Interviewer: What is the target, and where does the binder sit on it?

Designer: It is the UPF0225 protein HELO_2470. The site runs across its strands and takes in part of a helix and nearby loops, mixing nonpolar and charged side chains.

Interviewer: Here is the target sequence: MNDSRCPCGTGRALAECCGHYHEGALAPTPEALMRARFSAFALGRNDYLLATWHPDFRPASLPDEDPTEWVRLEIVDTATQDDQGRVHFRATFREGRRWGVLQEDSNFSRHEGQWCYVDGEPRVMRLKPGRNDPCPCGSGKKGKQCCIRG

The starting minibinder has 93 residues: RSIVEELLERGELTEEQLERLAARPGPFGGAKLLEVRVTYEGEEYEVYAFAWPMPRGRYRARFIIVPVDPDDPDYDDPDAEPIIENLTLPPPR

Computed backbone of the complex, before any changes:
Amino acid sequence: MNDSRCPCGTGRALAECCGHYHEGALAPTPEALMRARFSAFALGRNDYLLATWHPDFRPASLPDEDPTEWVRLEIVDTATQDDQGRVHFRATFREGRRWGVLQEDSNFSRHEGQWCYVDGEPRVMRLKPGRNDPCPCGSGKKGKQCCIRG
Amino acid sequence: RSIVEELLERGELTEEQLERLAARPGPFGGAKLLEVRVTYEGEEYEVYAFAWPMPRGRYRARFIIVPVDPDDPDYDDPDAEPIIENLTLPPPR
Repeated sequence: MNDSRCPCGTGRALAECCGHYHEGALAPTPEALMRARFSAFALGRNDYLLATWHPDFRPASLPDEDPTEWVRLEIVDTATQDDQGRVHFRATFREGRRWGVLQEDSNFSRHEGQWCYVDGEPRVMRLKPGRNDPCPCGSGKKGKQCCIRG
Repeated sequence: RSIVEELLERGELTEEQLERLAARPGPFGGAKLLEVRVTYEGEEYEVYAFAWPMPRGRYRARFIIVPVDPDDPDYDDPDAEPIIENLTLPPPR
């Protein structure tokens, strides 16, 4: 039984959310693909990332290890017209004790009937969350009762 | 002259680090390069980089240079723009 919550933040189990896409279902929208790719980054599923990258923009390989822990995805805005899509997201991450937010305006295009990631304009900002501040994961708890332990 | 090019000239950032940075993916289709710490003008910074393929095996890389010191007033200031530099890089080795 796999009842792990999907990393993309919908509140559903992975198998009932992005797991479908990782196992072969086509993401129906740029937002669905963004969530599936975020989940793949969080789970280290590099095959999915490469397979959903537009072939003209795809890197040759991806590293096997990434120390980044992806904690929260927030979809800020989406736009889709014909075979083109755009998703603005914020992804909260940590690297050891350091926290940050990756923002990107990501471009997507439909290629041979499938939505694919093309490129984007990322930005990174640091966070300095306190133990008594709301947790950066978006749970609504104080950090010390959630992700900021110690 | 860009801060990345200056750091390369001074040896604070190496060609090997830059090549590793250029070949690394980021979330949602940006390639996040390895976090690299550098010293510039007496302050410590972290360098995030993202890369996208270009024709003939080259890469467009976008560097985002952020403070390391949590006491830096720009560390988490939403009104402070990070240093952002874009370079075209040769194919990784």

What do the outcomes rest on?

Designer: The structures are predictions, and every statement about binding is inferred from them, with nothing measured.

Interviewer: What does K32P do, in a binder loop?

Designer: It is predicted to improve binding and becomes the working design. Lysine makes a hydrogen bond to target T68 and a salt bridge with E95, whereas proline rests against target V124. That nonpolar contact and a stiffer loop may outweigh the lost polar bonds. Binder E35 also gains a salt bridge with target R98.

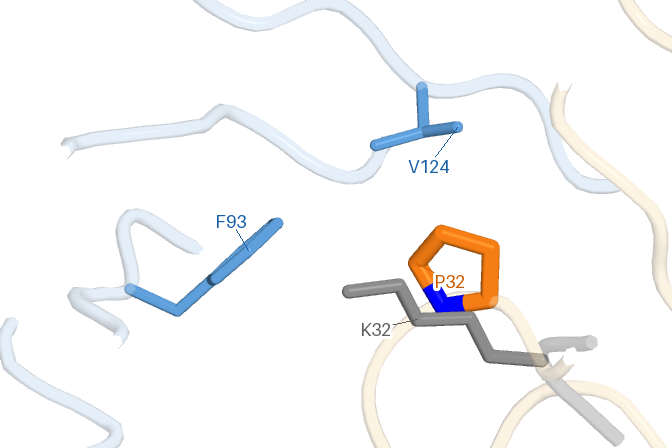
K32P near target F93 and V124, with the old binder overlaid on the new pose, the old side chain gray, the new one orange and target residues blue. In every panel, a dashed line is a polar contact in that particular model; the discussion ignores those that don't recur across predictions.

Interviewer: How about Y75L+D76E, in another loop?

Designer: Predicted binding is reduced. Binder Y75 lies against target W99 and R126 through K128, and leucine loses W99. Glutamate at binder position 76 gives up contact with target M125 and a backbone-to-backbone hydrogen bond with R126. Either mutation could contribute.

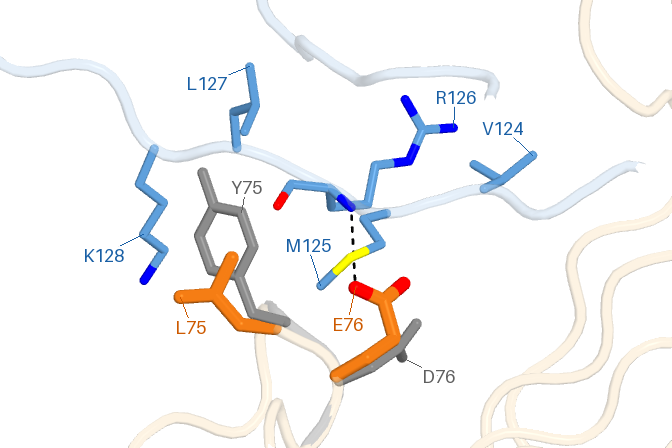
Y75L+D76E beside target V124 through K128, with the old binder overlaid on the new pose.

Interviewer: And Y75L alone?

Designer: The modelled interface deteriorates. Leucine keeps only target K128, and binder D76 loses its backbone pairing with target R126. The broad tyrosine ring may help hold its neighbor in place.

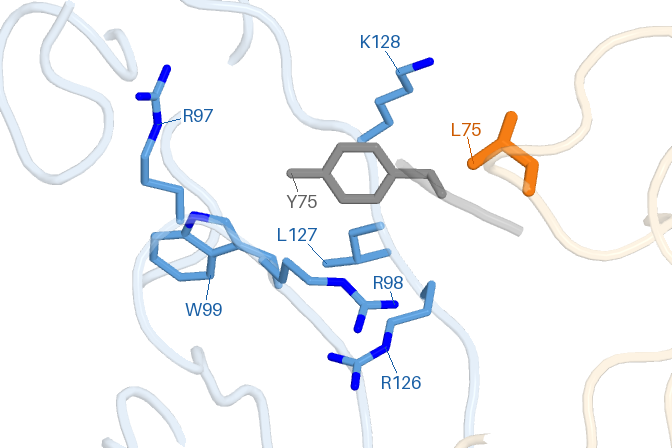
Y75L among target R97 through W99 and R126 through K128.

Interviewer: What happens with the loop mutations G30A+A31S?

Designer: They are predicted to impair binding. Alanine loses glycine's faint target contacts, while serine trades a nonpolar contact with target F93 for hydrogen bonds to T68 and E95. Farther away, binder D76 loses its backbone pairing with target R126. The new bonds apparently do not compensate, though neither mutation is isolated.

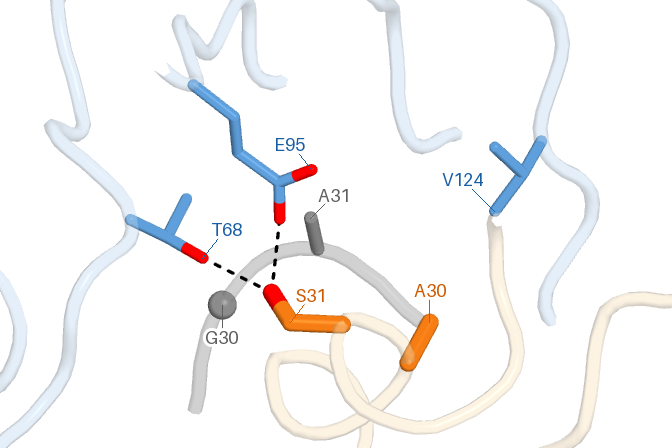
G30A+A31S near target T68, E95 and V124, with the old binder overlaid on the new pose.

Interviewer: What about D72N, also in a loop?

Designer: Predicted binding is greatly reduced. Binder D72 forms a salt bridge with target K128, which neutral asparagine cannot make. The charge may matter, but the mutant has no reliable placement on the target, so its contacts cannot confirm that.

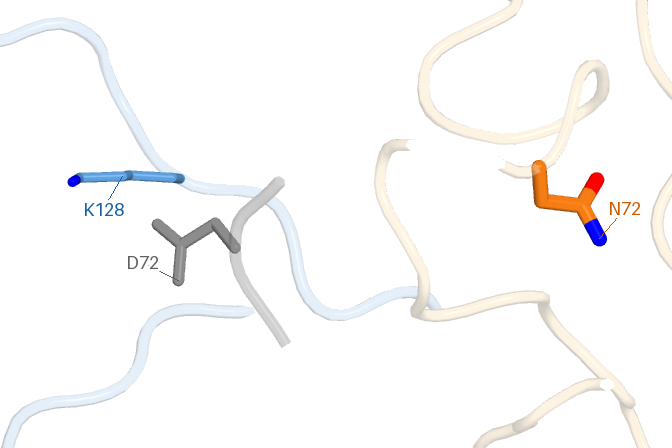
D72N near target K128, with the mutant overlaid on the earlier design's pose.

Interviewer: How does W52F fare, on the binder's second strand?

Designer: The modelled interface improves, and W52F joins K32P in the working design. Tryptophan contacts only target P122, while phenylalanine also meets D119 and G120. The smaller ring seems to fit this stretch of strand more closely. Nearby, binder P53 gains contact with target P59, and binder R60 forms a salt bridge with target E121.

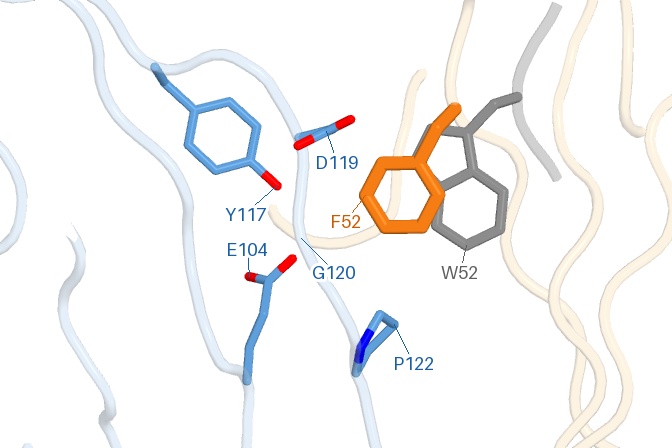
W52F with target E104, Y117, D119, G120 and P122.

Interviewer: What does E46Y+D76E do?

Designer: It is predicted to impair binding. Binder E46, on the second strand, has no stable partner, and tyrosine there touches and hydrogen-bonds to target R126. Binder E76 adds a salt bridge to that arginine but loses the backbone pairing with it, along with contact to target M125. Added side-chain bonds do not guarantee a better prediction.

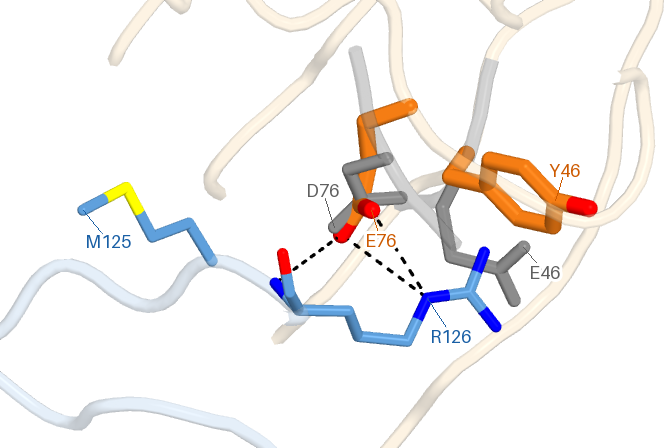
E46Y+D76E beside target M125 and R126.

Interviewer: And D76E by itself?

Designer: Predicted binding is sharply reduced. Glutamate still hydrogen-bonds to the backbone of target R126, but the bond between the two backbones and the M125 contact disappear. Binder V66 also leaves target M125. The charge is the same, so the extra length probably disturbs how closely the loop can sit.

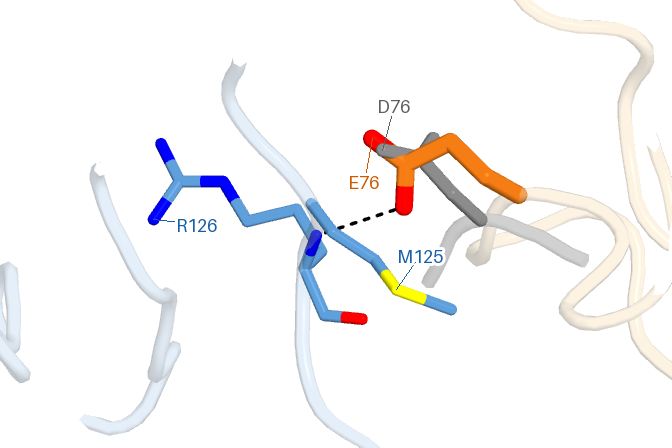
D76E beside target M125 and R126.

Interviewer: Back on the second strand, what about F52P?

Designer: The modelled interface deteriorates badly, leaving no dependable bound arrangement. The mutation removes the aromatic ring lying on target D119, G120 and P122. Proline also lacks the backbone hydrogen used in strand pairing, so it may distort the binder itself.

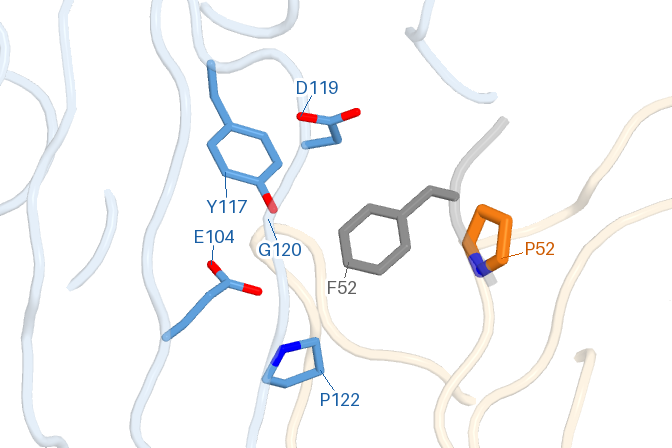
F52P with target Y117, D119, G120 and P122.

Interviewer: How does P27A+D76E come out, changing two loops?

Designer: Predicted binding is reduced. Binder P27 touches target E104, whereas alanine touches P122. Binder E76 again loses target M125 and the backbone pairing with R126. The setback is smaller than with D76E alone, suggesting that alanine offsets some of it.

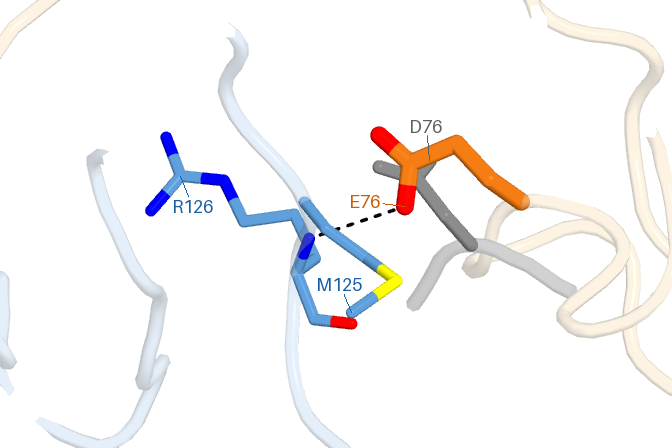
The D76E mutation of this pair, with target M125 and R126.

Interviewer: And F28L+Y75D, in those same loops?

Designer: This mutant is predicted to impair binding severely. Leucine keeps phenylalanine's contacts with target M34, F38, F41, F89 and L102, and adds W70. Aspartate, however, only grazes target R126 and K128, losing tyrosine's broad contact and its hydrogen bond to the R97 backbone. That points toward Y75D without isolating it.

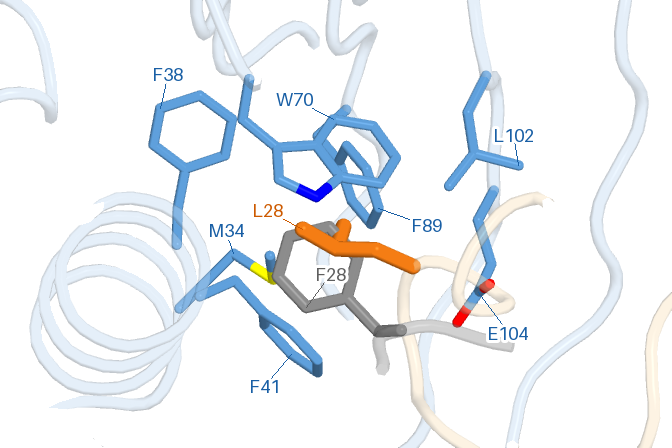
F28L among target M34, F38, F41, W70, F89 and L102.

Interviewer: What about P25I+I64K, in a loop and the third strand?

Designer: Predicted binding is greatly reduced. In the working design, binder P25 rests on target P59, and binder I64 brushes target P122 through V124. A looser loop or a positive charge near target R123 could be responsible, but the mutant's position is too uncertain for contacts to tell.

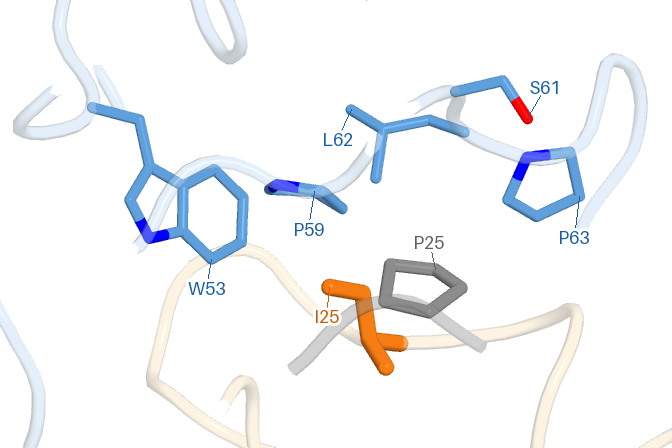
P25I near target W53, P59, L62 and P63.

Interviewer: What happens with I64F+Y75L?

Designer: The modelled interface deteriorates markedly. Phenylalanine makes firmer contact than isoleucine with target R123 and V124, but leucine retains only K128 of tyrosine's partners. Binder V66 and P82 lose target M125, and binder D76 loses its backbone pairing. Any local gain seems outweighed.

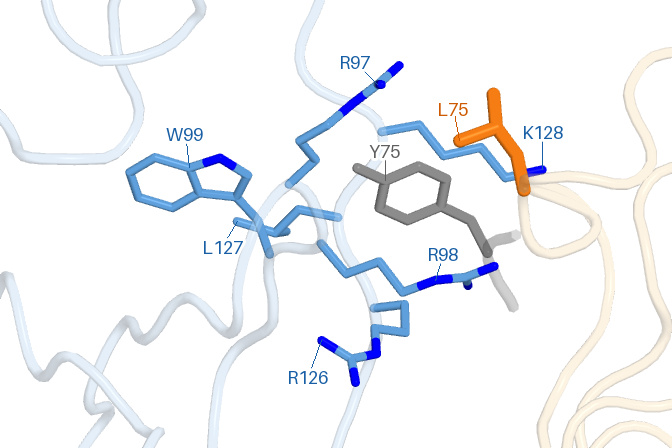
The Y75L mutation of this pair, with target R97 through W99 and R126 through K128.

Interviewer: What does Y75L alone do, now that the working design carries W52F?

Designer: Predicted binding is greatly reduced. Leucine touches target L127 and K128 but loses R98, R126 and the hydrogen bond to the R97 backbone. Binder D74 and D76 lose backbone bonds too. So Y75L is enough for a large predicted loss without I64F.

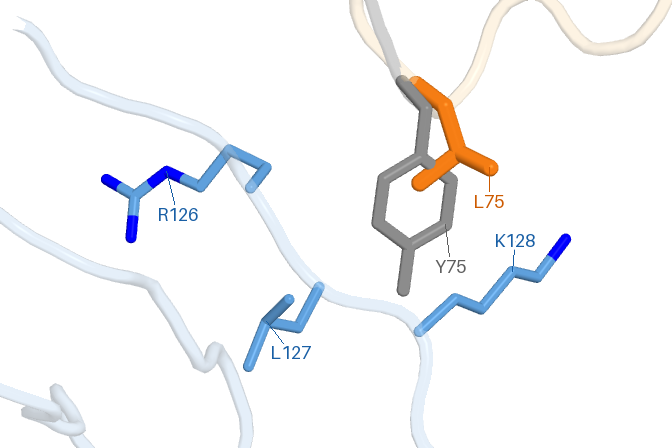
Y75L near target R126, L127 and K128, with the old binder overlaid on the new pose.

Interviewer: How about the adjacent loop mutations P27A+F28M?

Designer: Predicted binding is improved, and both enter the working design. Alanine gives up proline's contact with target E104 and only skims F41, W53 and L62. Methionine keeps target M34 and F41 while exchanging F38, F89 and L102 for R37 and Y117. Its flexible nonpolar chain may suit this space between helix and strand, but the credit belongs to the pair.

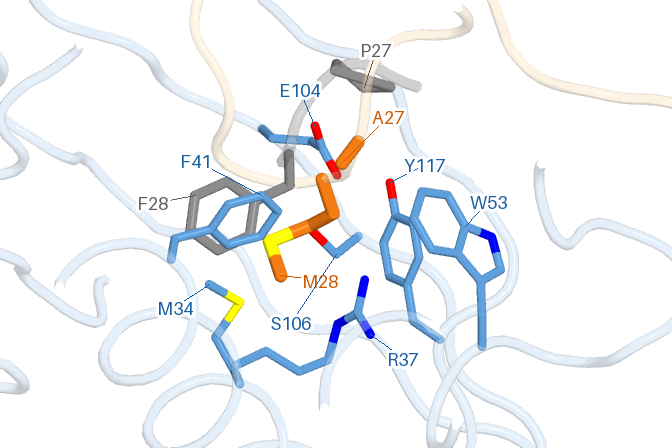
P27A+F28M among target M34, R37, F41, W53, E104 and Y117.

Interviewer: What does M28P do there?

Designer: It is predicted to impair binding substantially. Proline keeps target M34 and picks up F89, but loses R37, F41 and Y117. The binder shifts, and its P53 leaves target R58 and P59. Proline is probably too short or too rigid to replace methionine.

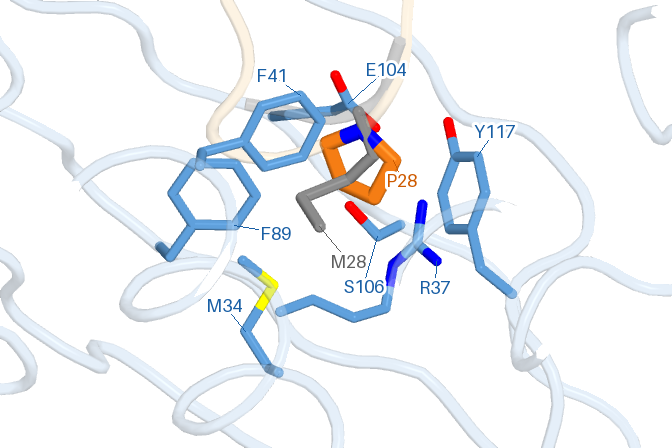
M28P with target M34, R37, F41, F89 and Y117.

Interviewer: And E35K+I84R, on the first and fourth strands?

Designer: The modelled interface deteriorates sharply. Binder E35 sits near the like-charged target E95 but forms salt bridges with R98 and R126. Lysine pairs with E95 instead, losing those bridges and facing positive R98. Arginine replaces a light isoleucine contact with a like charge beside target R123, and binder R60 loses its bridge to target E121. Repulsion at either mutation could contribute.

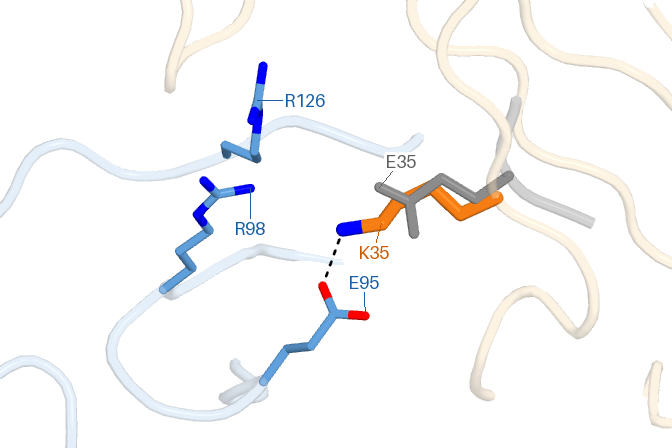
E35K with target E95, R98 and R126.

Interviewer: How does M28V+E35Y fare?

Designer: Predicted binding is much reduced. The shorter valine keeps target M34 and Y117 but misses R37 and F41. Tyrosine touches and hydrogen-bonds to target R98, without glutamate's salt bridges. Lost reach and lost charge are both plausible causes.

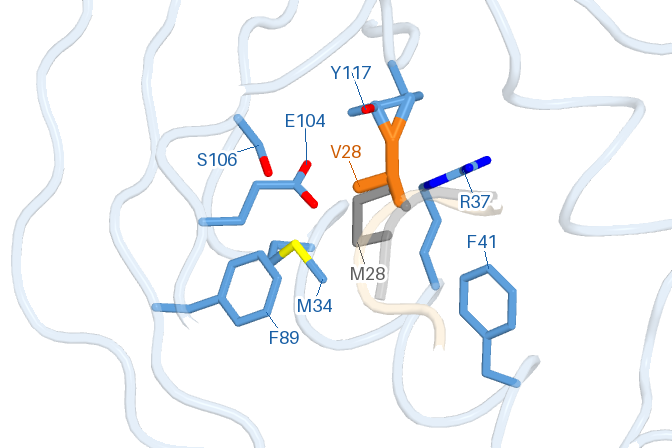
M28V with target M34, R37, F41 and Y117.

Interviewer: Which design comes out best overall?

Designer: The one carrying P27A+F28M+K32P+W52F. Its predicted binding is greatly improved over the start, and its interface is modelled with confidence.

Its sequence is: RSIVEELLERGELTEEQLERLAARPGAMGGAPLLEVRVTYEGEEYEVYAFAFPMPRGRYRARFIIVPVDPDDPDYDDPDAEPIIENLTLPPPR

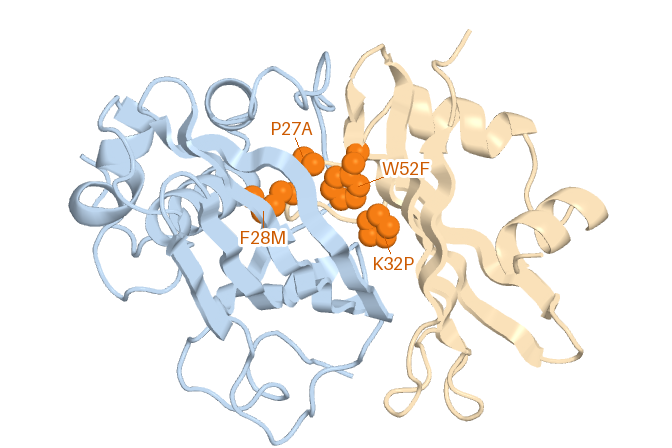
The final complex, with the target pale blue, the binder pale orange and side chains that differ from the start as orange spheres.

Interviewer: What does this target want from a binder?

Designer: The predictions favor nonpolar side chains of suitable size and shape. Binder M28, alongside A27, reaches target M34, R37, F41 and Y117. Binder F52 lies along target D119, G120 and P122, while binder P32, Y48 and F50 gather around target V124.

Toward the target's M125 through K128, they favor an aromatic tyrosine at binder position 75 and a short aspartate at 76, with its backbone paired to target R126. They also favor complementary charges: binder E35 faces target R98 and R126, and binder R60 and R62 pair with target E121, although no mutant tests those binder arginines. Keeping binder D72 is favored too, even though its salt bridge is absent from the final model.

They disfavor leucine at binder position 75, glutamate at 76, and proline at 28 or 52, despite its benefit at 32. Valine at 28 and added positive charge near the target's arginines also look unfavorable, though that evidence comes only from paired mutations.